The binder covered a largely acidic stretch of aminoglycoside N(6')-acetyltransferase type 1 from unclassified Eubacteriales. This surface consisted of a helical segment rich in glutamate, together with neighboring strands and loops that carried further carboxylates and several aromatic side chains. All structures and changes in binding described here were computed, and none was measured.

Target sequence: MSNIKYRIAKQSDIDKLIKLMLLLYKNTSYEELLAEIEPDIESNNFVFFLALDNGKFVGFSHCAVRHDYVEGTNGGNVGYLEGIFVLPEYRRKGIAKHLLALCEGWSREKGCKEFASDCEIGNTESYNFHIKMNFSEANRVICFAKRIDDQE

Starting design, a 70-residue minibinder: MRLFRIVRLFPDKQIRRMLRRLAELEEQGDLEGLYERADRFIKANGAWLDILRRFSPEVAERYRAWAAAR

This is the structural model for those sequences.
Amino acid sequence: MSNIKYRIAKQSDIDKLIKLMLLLYKNTSYEELLAEIEPDIESNNFVFFLALDNGKFVGFSHCAVRHDYVEGTNGGNVGYLEGIFVLPEYRRKGIAKHLLALCEGWSREKGCKEFASDCEIGNTESYNFHIKMNFSEANRVICFAKRIDDQE
Amino acid sequence: MRLFRIVRLFPDKQIRRMLRRLAELEEQGDLEGLYERADRFIKANGAWLDILRRFSPEVAERYRAWAAAR
């Protein structure tokens, strides 16, 4: 724990980063994640931070500058936490807080004055994390859909 | 753009991120980038073409024409 190091992910980190991301994202594949993050990992509009314990990837954060509408903000360029994860055995040690702070700092350097995020309604752990990190709840949505095909 | 409005209503976070990326490229007028990004996702999982068709049949049709022409 005292030797946790933090840095920005680069192209050579992709394999290990995706393997860590698959622990967070259960309904996807290595190939789908590669398609999502490979174009973004060295983009000026995105950043991935890593937490390392003696070379082992133990956590990450995924942050963007959003230029479109973001719920609860005044518009303009908004820093956005797209994902954050710390291995279970490394939790409650301030690692997620540190990864978030890095995203906020990066967003500030990009000129953002607001920082936002989202989580699924049933994700109590993420909700509590956001509240502890001084986010304010901006909105909740209930999505409805129905089929209108001829007959199914 | 039209894709961005759809993205706000979709509950699956990965699908929302993908559609948002495409919507941003469309808003910027970077249609080549839009089709290239869509193509990477569709090649990783063919079900993504059906997802794209569901939320923007016009973009899906243009993607197919783009992909056929290479």

The binder's second and third helices made most of the contacts. Each step applied one or more replacements to the baseline, meaning the best design up to that point, and was compared with it.

The first step was R16->G/R40->F/F41->I/A44->E. Binder R16, in helix 2, had formed a salt bridge with target D118. In helix 3, R40 had paired with target E38 and rested on P39, F41 had lain against A35 and E36, and A44 against E31 and E32. The set was evaluated for its effect on binding, and the predicted call was strongly unfavorable. No reliable bound arrangement emerged. Losing positive charge while adding a glutamate beside target glutamates probably hurt, although no replacement could be singled out.

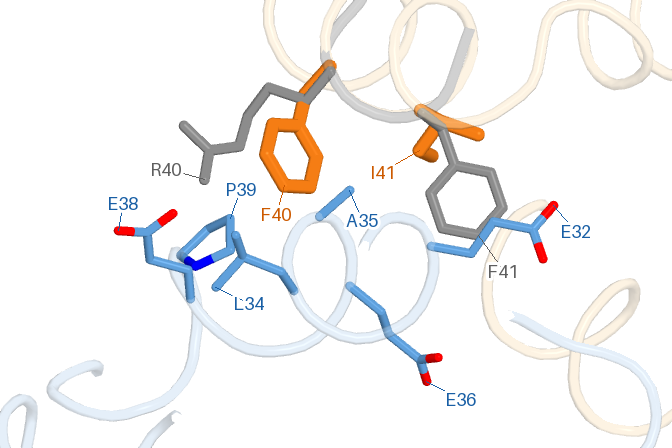
R40->F/F41->I laid onto the baseline pose near target A35, E36, E38 and P39, with old side chains in gray, new ones in orange and target residues in blue. Here and below, any dashes link polar atoms that lie close in one sampled model; the description keeps to bonds found in a majority of the models.

Next came R20->K/E24->D/R37->A/N45->M. In binder helix 2, R20 had lain against the like-charged target R66, and E24 near the like-charged D68. Binder R37, in helix 3, had touched target P39 and paired with D40, while the loop residue N45 had hydrogen-bonded to target E32. With these replacements, the complex was predicted to form far less readily. The variant could not be placed with confidence. It kept both like-charge pairings and gave up the arginine facing D40, which may have contributed.

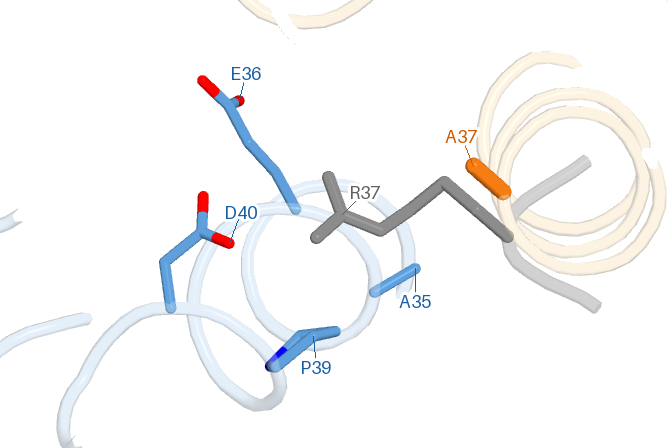
R37->A laid onto the baseline pose near target E36, P39 and D40.

R17->Q changed a single residue in binder helix 2, which had formed a salt bridge with target E36 and leaned on E82. For this variant, binding was expected to be much weaker than the baseline's. Its position on the target became uncertain. Glutamine can hydrogen-bond but is shorter and neutral, so a site between carboxylates probably favored the reach and charge of arginine.

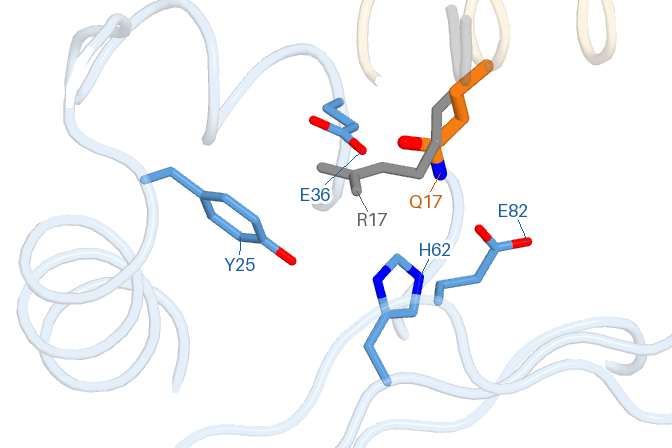
R17->Q laid onto the baseline pose among target Y25, E36, H62 and E82.

The following step combined R8->I/K13->H/R20->Q/F41->S. Binder R8, in helix 1, had touched target Y69 and paired with E71. K13, in helix 2, had paired with target D118 and hydrogen-bonded to the backbone of E82, while R20 had met R66 and F41 had covered A35 and E36. The combination made predicted binding much weaker. No dependable complex was obtained. Reduced positive charge and the loss of an aromatic ring were both plausible causes.

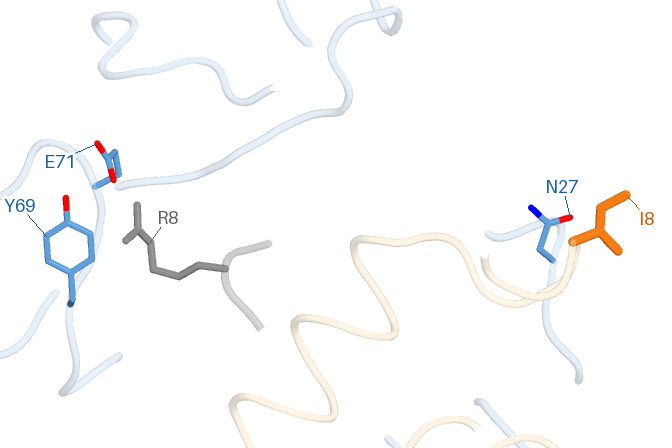
R8->I laid onto the baseline pose near target N27, Y69 and E71.

K13->E reversed the charge of the binder lysine that had reached target D118 and the E82 backbone. Evaluated for its effect on binding, it received a strongly unfavorable prediction. The model gave no trustworthy placement. A glutamate would likely be repelled by D118, and it could not donate the lysine's hydrogen bond.

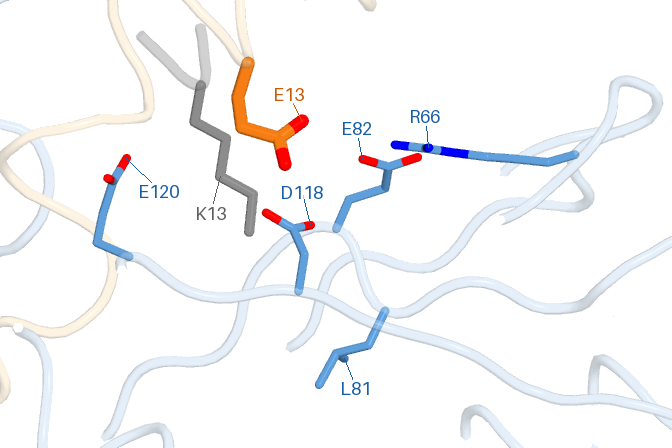
K13->E with target R66, E82, D118 and E120.

K13->I put a branched hydrocarbon in place of the same lysine, the partner of target D118 and E82. The complex was predicted to form much less readily. Again the binder lacked a well-defined position. Since a neutral side chain also fared badly, repulsion alone could not account for this position, and the lysine's own polar interactions probably mattered.

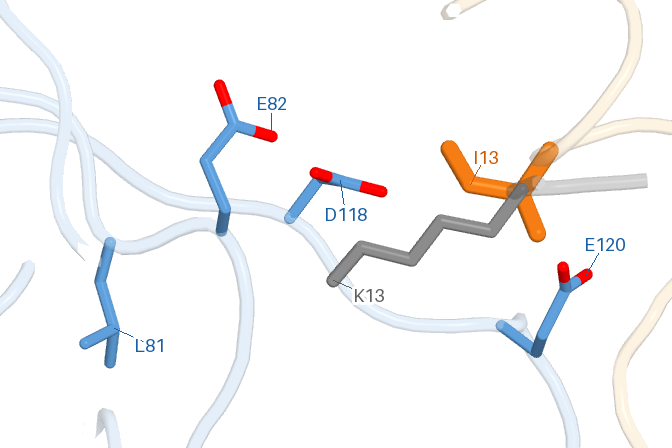
K13->I laid onto the baseline pose near target E82, D118 and E120.

In R21->A/E24->A/A44->L/N45->G, binder R21 of helix 2 had paired with target D40 and rested on F46. E24 had sat near target D68, A44 against E31 and E32, and N45 had hydrogen-bonded to E32. Binding was expected to be on par with the baseline's, and the variant was not kept. L44 still lay against E31 and E32, but A21, A24 and G45 made no lasting contact.

Elsewhere, binder Q14 and R40 gained hydrogen bonds to the target backbone at E32 and A35, respectively, and W48 settled against E32. K13 lost its hydrogen bond to E82, and R40 left P39. These gains, with relief of the repulsion at D68, may have balanced the losses.

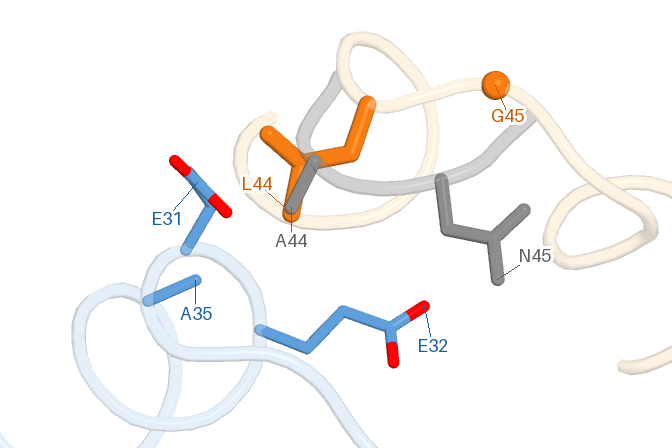
A44->L/N45->G beside target E31, E32 and A35.

R40->Y replaced the helix 3 arginine that had paired with target E38 and lain on P39. It made predicted binding much weaker. The bound geometry was left unresolved. Tyrosine could offer a packing surface but no salt bridge, suggesting that charge mattered here, as it may have in the earlier set containing R40->F.

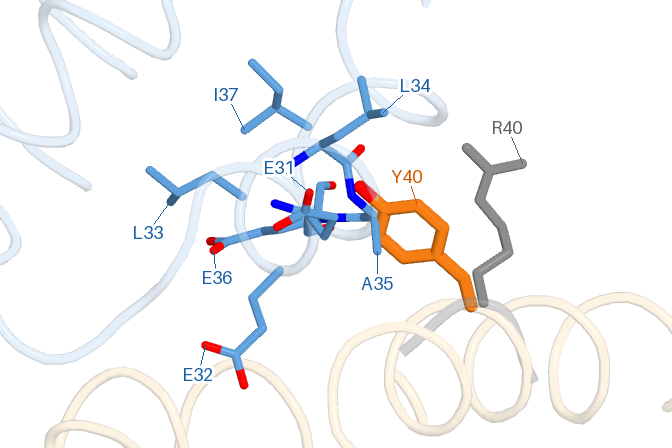
R40->Y laid onto the baseline pose near target E32, A35 and E36.

R21->K kept the positive charge of the binder residue that had met target D40 and F46. When its effect on binding was evaluated, the computed call was strongly unfavorable. No convincing complex resulted. Lysine lacks the flat guanidinium group of arginine, but so does alanine, which had been tolerated alongside other replacements. The contacts did not explain the difference.

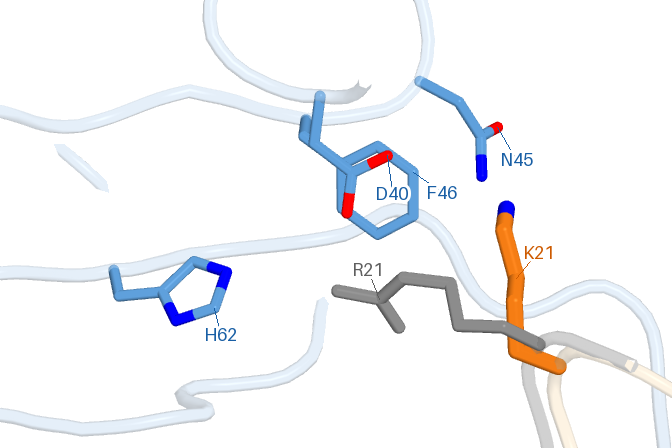
R21->K laid onto the baseline pose near target D40, F46 and H62.

The next set was F4->V/K13->R/R17->M/F41->M. Binder F4, in helix 1, had rested on target D68. K13 had engaged D118 and E82, R17 had engaged E36 and E82, and F41 had covered A35 and E36. With this set, the complex was predicted to form far less readily. The variant had no reliable position on the target. Losing the charge at 17 was a plausible contributor, given R17->Q, but the effect of arginine at 13 could not be separated out.

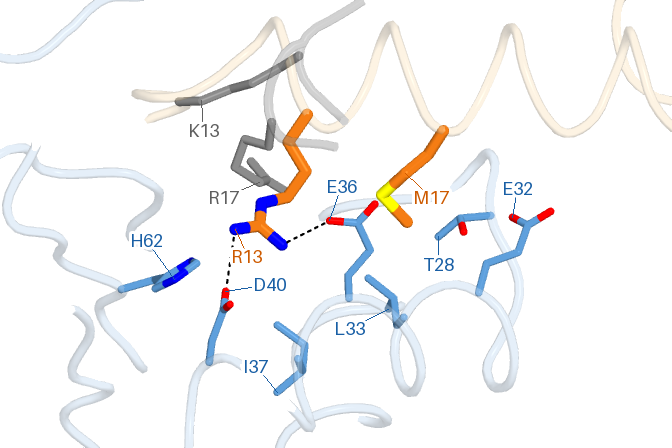
K13->R/R17->M with target E32, E36, D40 and H62.

P11->E/Q14->R/R16->Y/R21->E altered binder helix 2 and the loop before it. P11 had only grazed target E120, Q14 had hydrogen-bonded to T28 and E36, and R16 and R21 had paired with D118 and D40, respectively. Binding was expected to be far weaker than the baseline's. The model could not settle on an arrangement. New glutamates at positions facing E120 and D40 may have been repelled, though the replacements were not tested separately.

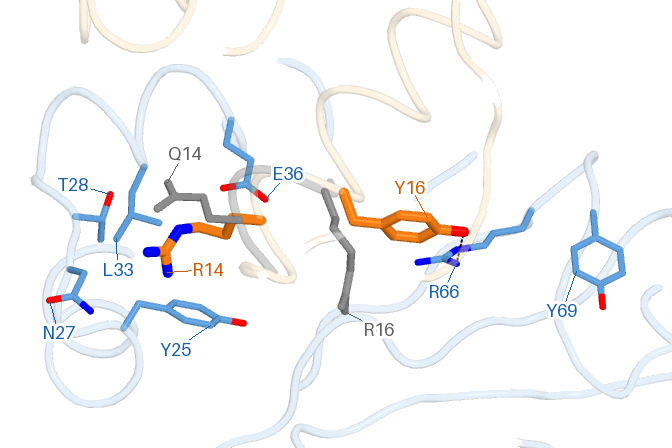
Q14->R/R16->Y with target Y25, T28, E36 and R66.

M18->R changed a residue in binder helix 2 that had made no persistent contact with the target. It made predicted binding much stronger, and the variant became the baseline. R18 lay along target E32 and E36, formed salt bridges with both and hydrogen-bonded to T28. Binder Q14 gave up its hydrogen bond to T28 and moved against Y25, and E24 no longer sat close to target D68. The gain probably came from placing a long, positive side chain within reach of the target's acidic helix at a previously unused position.

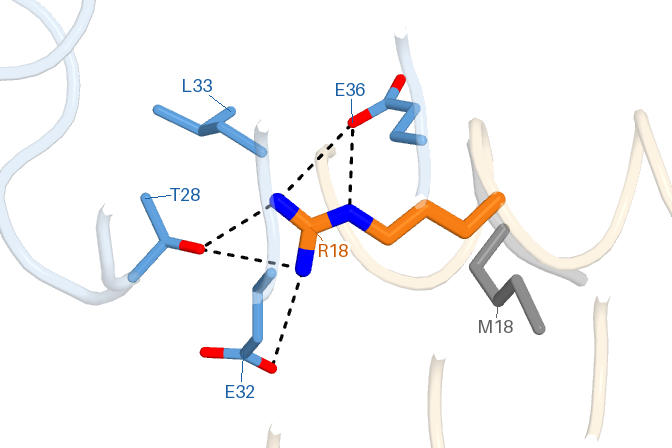
M18->R with target T28, E32, L33 and E36.

F4->Y/R8->N/R17->F/R20->I was applied to this baseline. Binder F4 had touched target D68, R8 had touched Y69, and R17 had paired with E36 and leaned on E82. R20, though still against target R66, had also formed a salt bridge with D68. The set was evaluated, and the predicted effect on binding was unfavorable, so it was dropped.

Y4 only brushed D68, N8 made no stable contact, and binder R40 lost touch with target P39. F17 lay against E36, H62 and E82, and I20 against R66. Nonpolar contact apparently did not make up for the lost salt bridges, although the cost could not be assigned to one position.

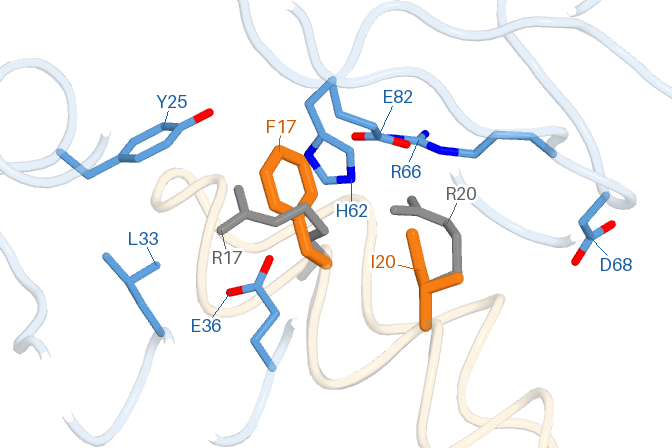
R17->F/R20->I with target E36, H62, R66, D68 and E82.

F4->Y/G46->P/A47->K/W48->Y mainly concerned the start of binder helix 4. G46 and A47 had made no sustained contact, W48 had hydrogen-bonded to target E32, and F4 had rested on D68. With these replacements, the complex was predicted to form more readily, and all were carried into the baseline.

K47 formed a salt bridge with E32, and Y48 both hydrogen-bonded to that residue and lay against it. Y4 stayed on D68, and P46 made no steady contact. Binder N45 lost its hydrogen bond to E32, and R21 kept its salt bridge to D40 with less close packing. Better complementarity around E32 was a likely reason, and proline may have steadied the start of the helix, but no replacement was isolated.

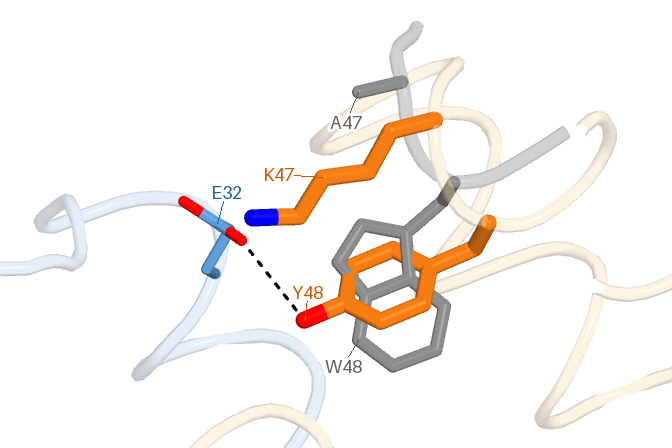
A47->K/W48->Y beside target E32.

Q14->V replaced the helix 2 glutamine that had been lying against target Y25. Binding was expected to be weaker than the baseline's, and glutamine stayed. V14 still touched Y25, but binder R17 shifted, hydrogen-bonding to Y25 and touching H62 while losing its packing against E36. Binder Y48 lost its hydrogen bond to target E32, and N45 regained one. This rearrangement may have been the cost, and valine also suits a helix less well than glutamine.

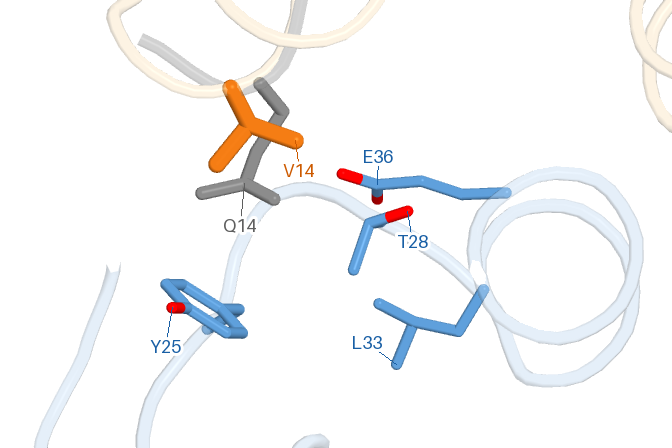
Q14->V with target Y25, T28, L33 and E36.

N45->D added a negative charge to the binder loop residue that had been resting on target E32. It made predicted binding essentially no different, and it was not kept. D45 remained against E32 despite their like charges. Binder R18 and K47, both partners of E32 in the baseline, may have softened the repulsion.

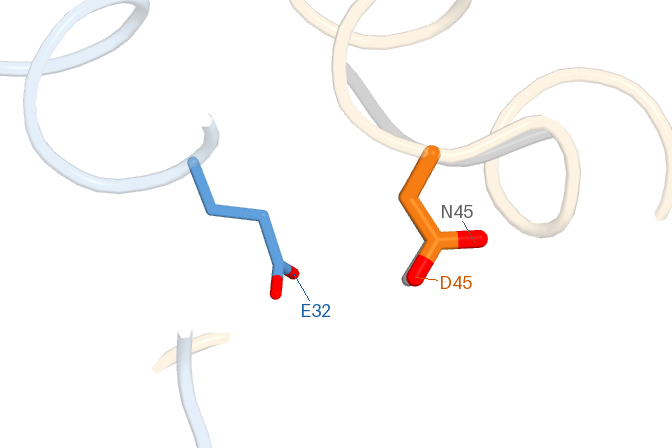
N45->D beside target E32.

The best design overall carried F4->Y/M18->R/G46->P/A47->K/W48->Y. It was predicted to bind far better than the starting design, with a confidently modelled interface.

Final design: MRLYRIVRLFPDKQIRRRLRRLAELEEQGDLEGLYERADRFIKANPKYLDILRRFSPEVAERYRAWAAAR

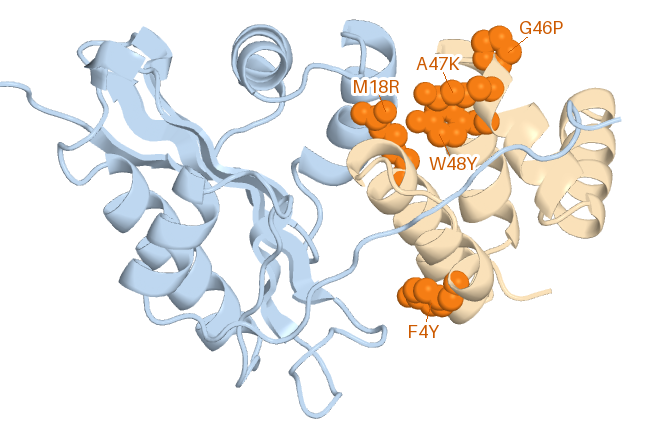
The whole final complex, with the target in pale blue, the binder in pale orange and the side chains that differ from the start as orange spheres.

Taken together, the predictions favored long, positive binder side chains placed against the target's carboxylates. Single replacements supported R18 against target E32 and E36, R17 against E36 and E82, K13 against D118, and R40 against E38. R21, facing target D40 and F46, was preferred to lysine, although alanine was tolerated in one combination. Glutamine was preferred to valine at binder position 14, beside target Y25.

K47 and Y48 around target E32 were favored as part of a set. Binder R37 at target D40, F41 over A35 and E36, R20 at D68, and Y4 and R8 at D68 and Y69 also belonged to the modelled interface, but their individual worth remained untested. Position 45 was comparatively permissive, accepting even aspartate. The predictions argued against neutral or acidic replacements at 13, neutral ones at 17 and 40, and, more generally, trading salt bridges for nonpolar contact on this acidic surface.